User: The target is the Clostridium flagellar export chaperone FliS. What chemical problem does its binding site pose?

Target: MYNANAHNIYKNNSINCASREQLLLMLVDGAVKFAKRGKLGIEENNIKMAHESLVRVQDIFSELMATLDRNAGEWTNDLFELYRFINETAAQANLKKDITKANELIDLVSGIRDMWYEAYAISKKQAL

Starting binder, an 84-residue minibinder: STEEEAERLRDLLERLDRLFSFFFKKIINSFNSEALVISLRRQYRRMRRVFIRRLRRLQGDGDDDDDDDDDEEEEELEEEEEEE

Predicted starting complex, target first:
Amino acid sequence: MYNANAHNIYKNNSINCASREQLLLMLVDGAVKFAKRGKLGIEENNIKMAHESLVRVQDIFSELMATLDRNAGEWTNDLFELYRFINETAAQANLKKDITKANELIDLVSGIRDMWYEAYAISKKQAL
Amino acid sequence: STEEEAERLRDLLERLDRLFSFFFKKIINSFNSEALVISLRRQYRRMRRVFIRRLRRLQGDGDDDDDDDDDEEEEELEEEEEEE
């Protein structure tokens, strides 16, 4: 019964239906992508690509730190400090064009992304 | 200094452990699939390895040894981790 034309047009035009959780997932997906692109820029000596990509990682983690509700439980303070370390790692990878830091960054950012995907999966199951 | 950096890395390891324990408990309490538990543990180990490797580099500079002295690092090479 949701039908008719709702189905064809509203395919969920839901650009605005991205919940806060889905927006978070989009941010951390982007962070992984830009961390990998930054590493590629370092490997190819493409300084502009490395810089632009790693700044995007820094911007994403600065936003995550700024919007984190640090009163939502003690675990959020631990998460904040991990975000800060990730942001610093991205800055150091960028400043020094350091491939070791870029590889560390990818591992850290991927871990955060996957953690949030699992938190989202839990949230979806509990809504059932 | 090297000692300050090692202390920060140990602090980050404790924070990582607490964070992932929180999410691990949420998965267990919700009776989610075993695949989520395995995936969460893999992510934890991936991030933990960064801190452990940095600590080992500081150890090579003549600092105190941690009691984390094994290369039990799983080498979770992509070949075992198909997650992506």

Reply: The site is a helical surface where hydrophobic side chains lie among charged, mostly acidic ones. The binder's two helices must cover the oily parts while leaving those charges with partners or water. All structures here are computed, so every effect on binding is a prediction.

User: What would you expect F23V to do to binding, if anything?

Reply: Probably weaken it greatly. Binder Phe23, in helix 1, rests against the target's Trp75, Met115 and Ala119. Valine keeps only Met115, apparently being too short to span this patch.

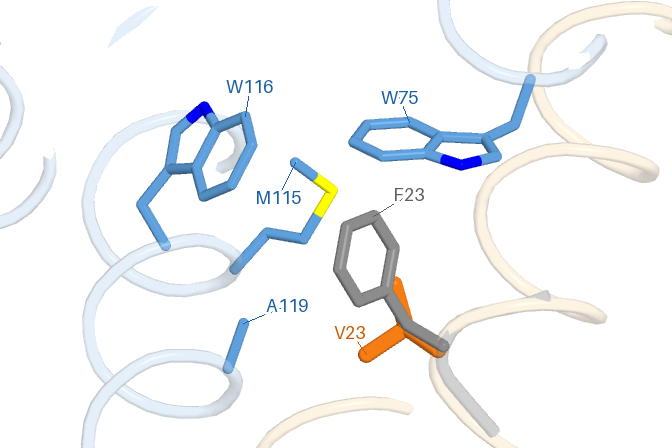
F23V near target Trp75, Met115, Trp116 and Ala119, with the old side chain gray, the new one orange and target residues blue. Only one of the repeated predictions is pictured each time, with dashes for its possible hydrogen bonds; the discussion ignores those that don't recur across predictions.

User: If E84D were made, would binding suffer?

Reply: No, it is predicted to hold steady. The binder's position 84 ends its acidic tail, and neither side chain has a lasting contact with the target.

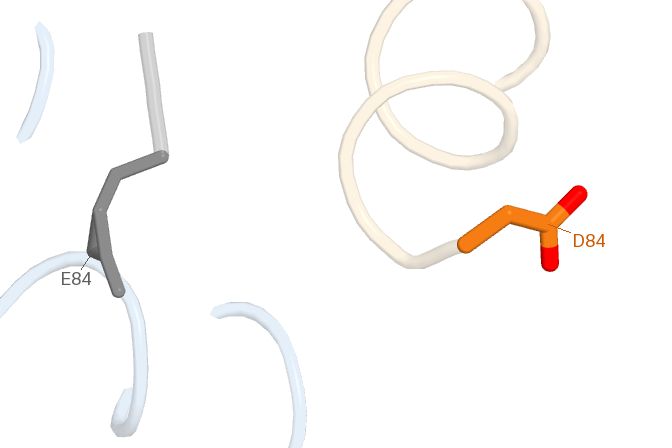
E84D, with the old binder laid onto the new pose and no target residue near enough to draw.

User: I'm tempted to drop I27L. Would I miss a better binder?

Reply: No, predicted binding is about the same. Both isomers meet target Ile122 from helix 1, so moving the branch seems to matter little.

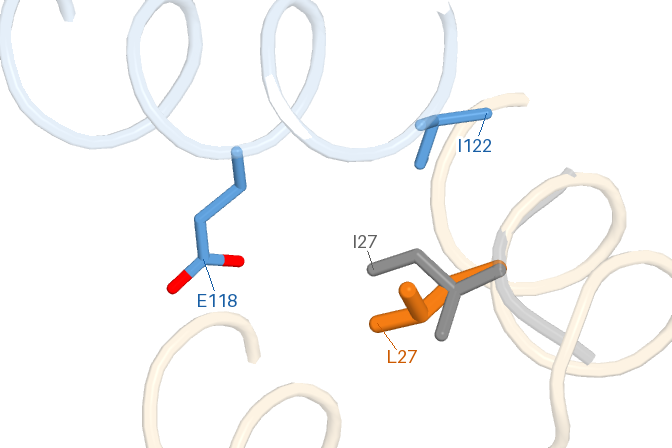
I27L beside target Glu118 and Ile122.

User: How does the F22W variant stack up against the working design?

Reply: Behind it in predicted binding. Either ring lies against target Trp75, so the larger indole finds no new partner. Binder Phe31 gains contact with Ile122 and Lys125, but binder Arg54 loses its hydrogen bond to Thr89. The extra bulk may shift the binder.

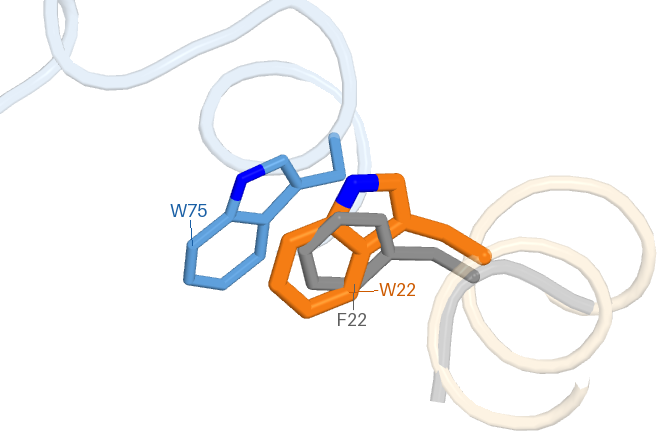
F22W beside target Trp75.

User: Is my colleague right that L40S binds more poorly than the working design?

Reply: Yes, according to the prediction. Binder Leu40, in helix 2, leans on target Glu118 and hydrogen-bonds to it through the backbone, whereas serine only grazes it. Binder residues 27, 30 and 31 gain contacts, which apparently do not make up for the lost nonpolar bulk.

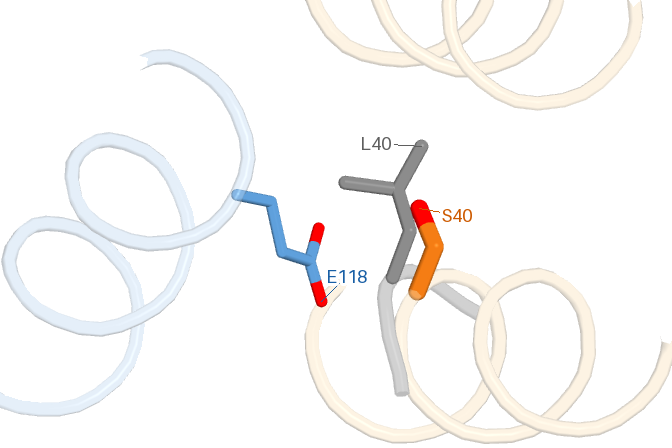
L40S beside target Glu118.

User: Does F51Y bring about stronger binding?

Reply: No, predicted binding weakens sharply. Binder Phe51, in helix 2, nestles among the target's Leu82, Phe85 and Leu108. With tyrosine the complex cannot be modelled reliably, so its contacts are unknown. Burying a hydroxyl in such oily surroundings is plausibly costly.

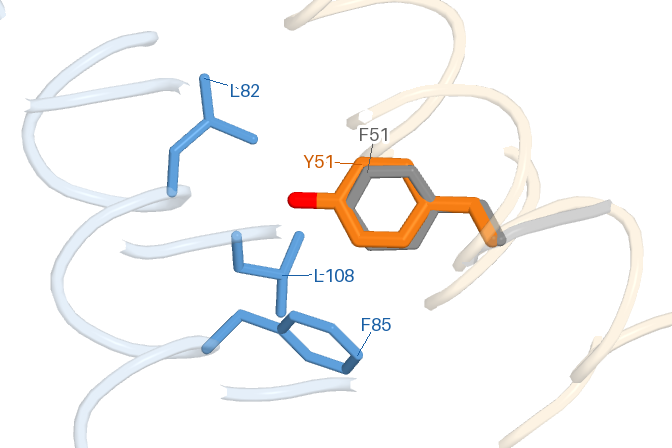
F51Y among target Leu82, Phe85 and Leu108.

User: What would you expect from V50Y?

Reply: Probably much weaker binding. The neighbouring binder residue, Val50, sits against target Glu104 and Leu108. The variant's placement is uncertain, but a large ring may not fit where valine does.

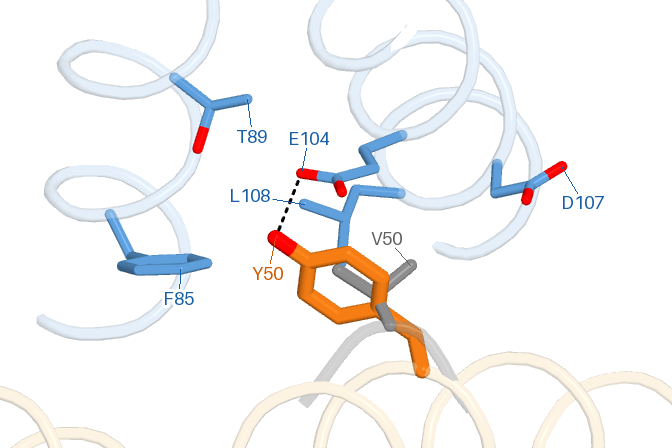
V50Y near target Phe85, Thr89, Glu104, Asp107 and Leu108.

User: Would binding suffer with V50S?

Reply: Yes, severely in the prediction, and again no dependable binding arrangement emerges. Serine offers little nonpolar surface to target Leu108. Together with tyrosine, it suggests that this position needs a compact hydrophobic side chain.

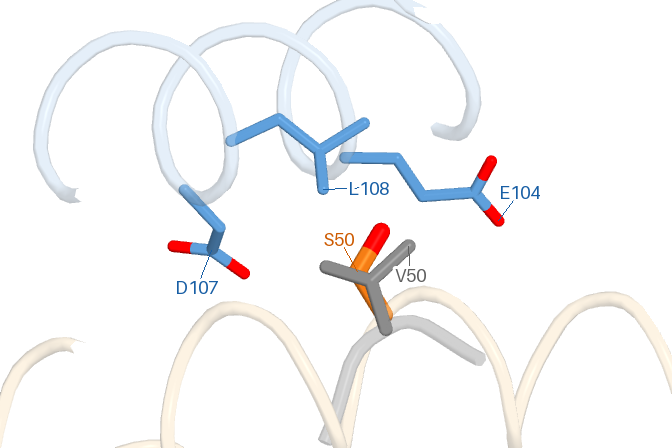
V50S near target Glu104, Asp107 and Leu108.

User: Would skipping R15K mean missing a better binder?

Reply: No, predicted binding declines steeply. Like the binder's Arg15 in helix 1, lysine touches target Asp78 and Glu81 and forms a salt bridge with Asp78, so the contacts don't explain the drop. Arginine's flat guanidinium group may offer better hydrogen-bonding geometry.

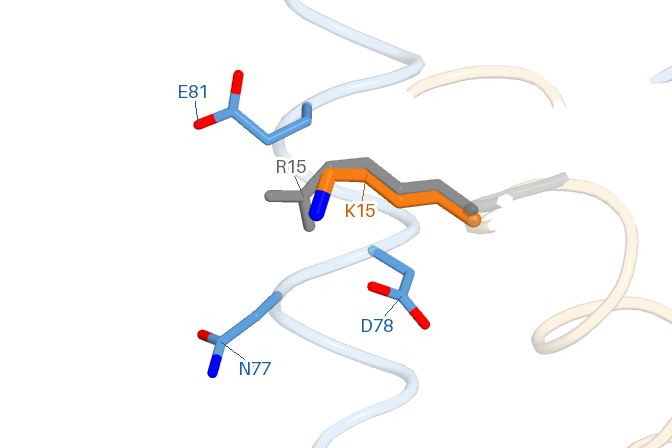
R15K near target Asn77, Asp78 and Glu81.

User: Where does L16F stand against the working design?

Reply: Behind it in modelled binding. Binder Leu16 sits snugly against target Leu82, which phenylalanine merely brushes. Binder Arg18 and Phe20 lose packing against Asp78 and Met115, respectively, and binder Ser39 loses its hydrogen bond to Glu118. The ring may disturb how the helices sit.

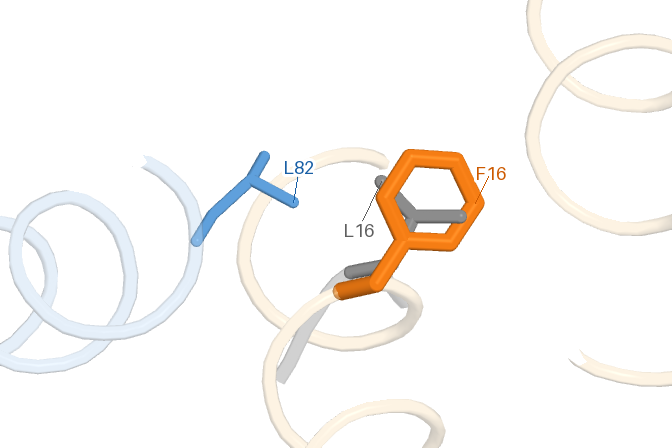
L16F beside target Leu82.

User: My colleague thinks L19F binds more poorly than the working design. Is that true?

Reply: Yes, the prediction agrees. Binder Leu19, in helix 1, contacts target Trp75, Leu79 and Met115. Phenylalanine keeps these and adds Leu82, and binder Phe31 gains contacts too, but binder Phe23 loses Ala119. The ring may crowd a space that leucine already fills.

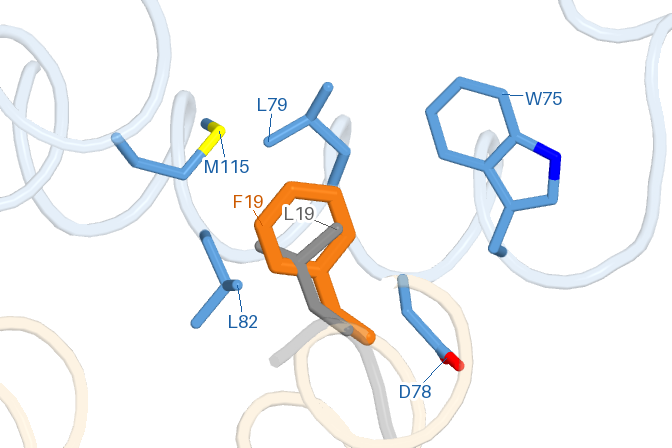
L19F among target Trp75, Asp78, Leu79, Leu82 and Met115.

User: Does I27F strengthen binding?

Reply: Yes, stronger binding is predicted, and this becomes the working design. Isoleucine reaches only target Ile122, while phenylalanine also covers Glu118 and Ala119. Binder Leu19 picks up Leu82 as well. Since leucine at 27 makes no real difference, the ring's broader reach is the likely advantage.

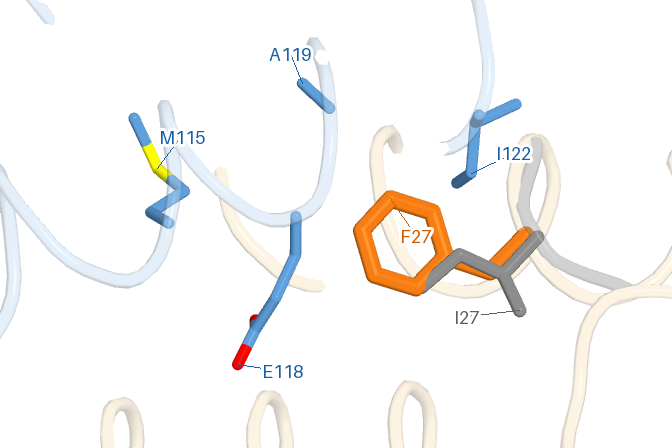
I27F near target Met115, Glu118, Ala119 and Ile122.

User: What would you expect L36H to do on top of that?

Reply: Probably strengthen binding, so it is carried forward alongside I27F. Binder Leu36, in helix 2, simply rests against target Glu118. Histidine hydrogen-bonds to Glu118 and Lys125 and touches Ile122. In the binder's adjoining loop, Ser30 gains contact with Ile122 and Asn32 a backbone hydrogen bond to Lys125. A ring that can both donate and accept hydrogen bonds seems suited to this charged edge.

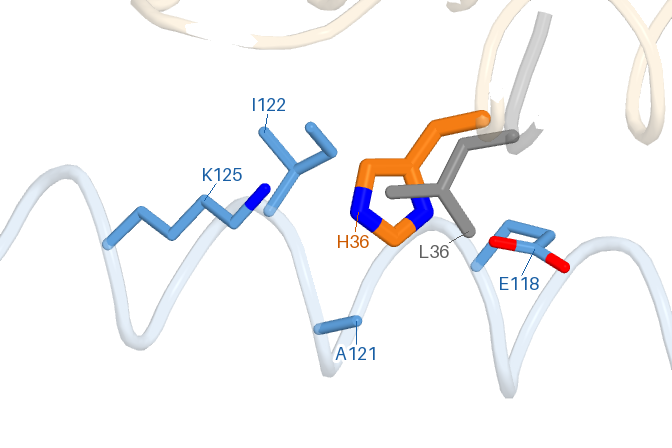
L36H near target Glu118, Ala121, Ile122 and Lys125.

User: If S30I were made, would binding suffer?

Reply: Yes, it is expected to. Binder Ser30 touches target Ile122 and hydrogen-bonds to Gln126. Isoleucine, lacking a hydroxyl, only lies against Gln126. Binder Phe31 gains contacts, but Asn32 loses its bond to Lys125 and His36 its contact with Ile122, suggesting that the loop rearranges.

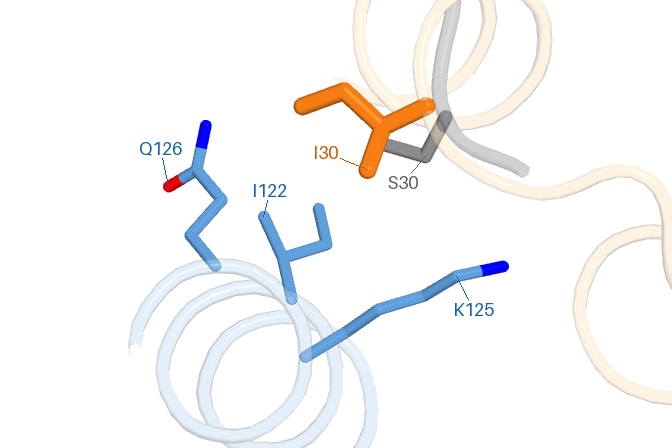
S30I near target Ile122, Lys125 and Gln126.

User: Would I miss a better binder by dropping L12G?

Reply: No, it is predicted to bind about the same. Binder Leu12, in helix 1, contacts target Glu81, Leu82 and Phe85. Glycine scarcely reaches Leu82, and binder Phe51 loses Leu108. The contacts don't explain why this costs so little. Leucine stays.

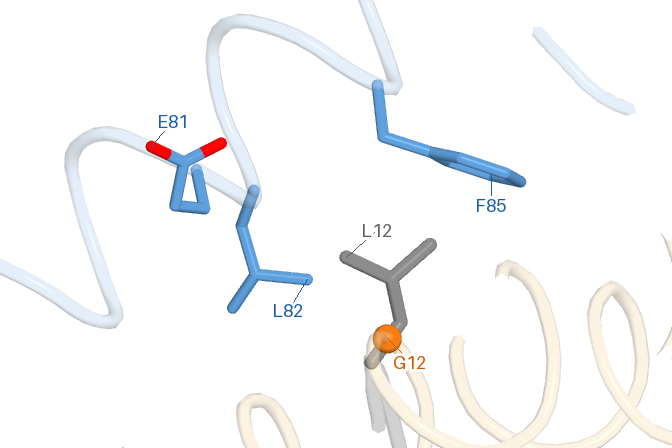
L12G near target Glu81, Leu82 and Phe85.

User: How does F22H compare with the working design?

Reply: Roughly level in predicted binding, so it is not adopted. Histidine keeps phenylalanine's contact with target Trp75 and adds a hydrogen bond to it, perhaps offsetting the loss of hydrophobic surface. Given the tryptophan variant, ring size may matter more here than polarity.

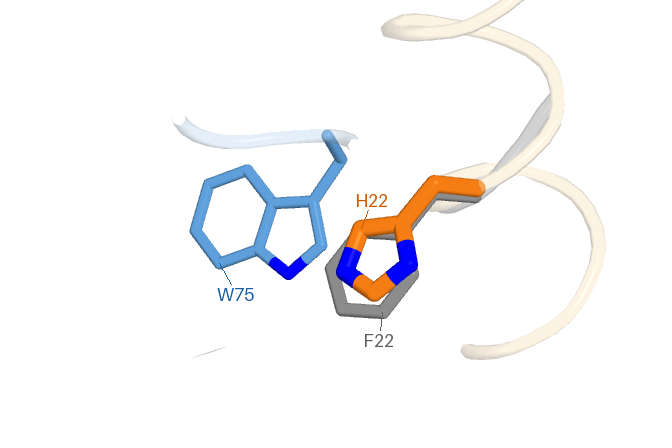
F22H beside target Trp75.

User: Is my colleague right that L19F binds more poorly when made in the current working design?

Reply: Yes, far more poorly in the prediction. Leucine now already reaches target Leu82, so phenylalanine adds no partner. Meanwhile binder Phe23 loses Trp75, Phe27 loses Glu118 and Ser30 loses Ile122. In both backgrounds, the ring seems to unseat its neighbours.

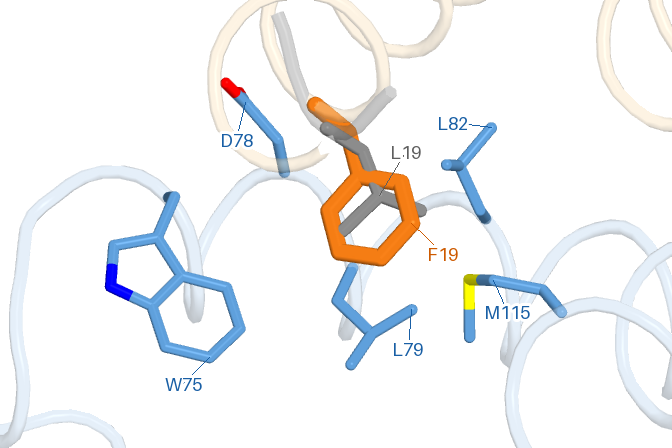
L19F in the I27F/L36H background, among target Trp75, Asp78, Leu79, Leu82 and Met115.

User: Which design is best overall, and what does this target want?

Reply: It is I27F/L36H, with a confidently modelled interface and far better predicted binding than the start.

Final binder: STEEEAERLRDLLERLDRLFSFFFKKFINSFNSEAHVISLRRQYRRMRRVFIRRLRRLQGDGDDDDDDDDDEEEEELEEEEEEE

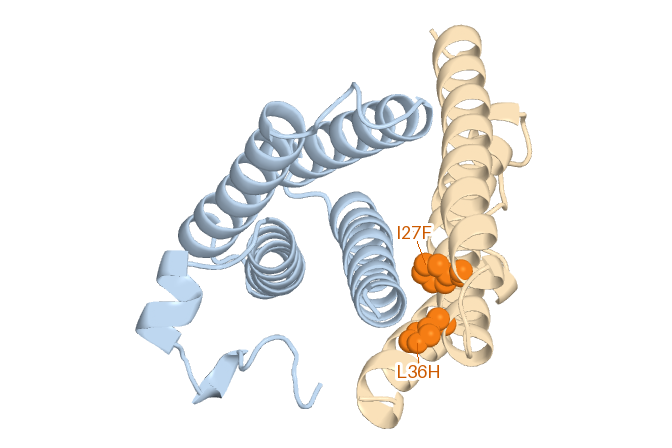
The final complex, with the target pale blue, the binder pale orange and the side chains that differ from the start as orange spheres.

The predictions favor a closely fitted hydrophobic core. On binder helix 1, that means leucines at 16 and 19 against target Leu82, Phe23 spanning Trp75, Met115 and Ala119, and Phe27 reaching Ile122. On helix 2, it means the bulk of Leu40, a compact Val50 against Leu108, and Phe51 among Leu82, Phe85 and Leu108.

At the rim they favor specific polar partners: binder Arg15 for target Asp78, Ser30 for Gln126, and His36 for Glu118 and Lys125. Binder arginines 8, 18, 46, 54 and 57 also pair with target acids, though no variant tests them. Positions 12 and 84 tolerate the substitutions tried, and 22 accepts histidine.

The changes to avoid are larger rings at 16, 19, 22 or 50, small side chains at 23 or 40, serine at 50, a hydroxyl on the ring at 51, lysine at 15 and isoleucine at 30.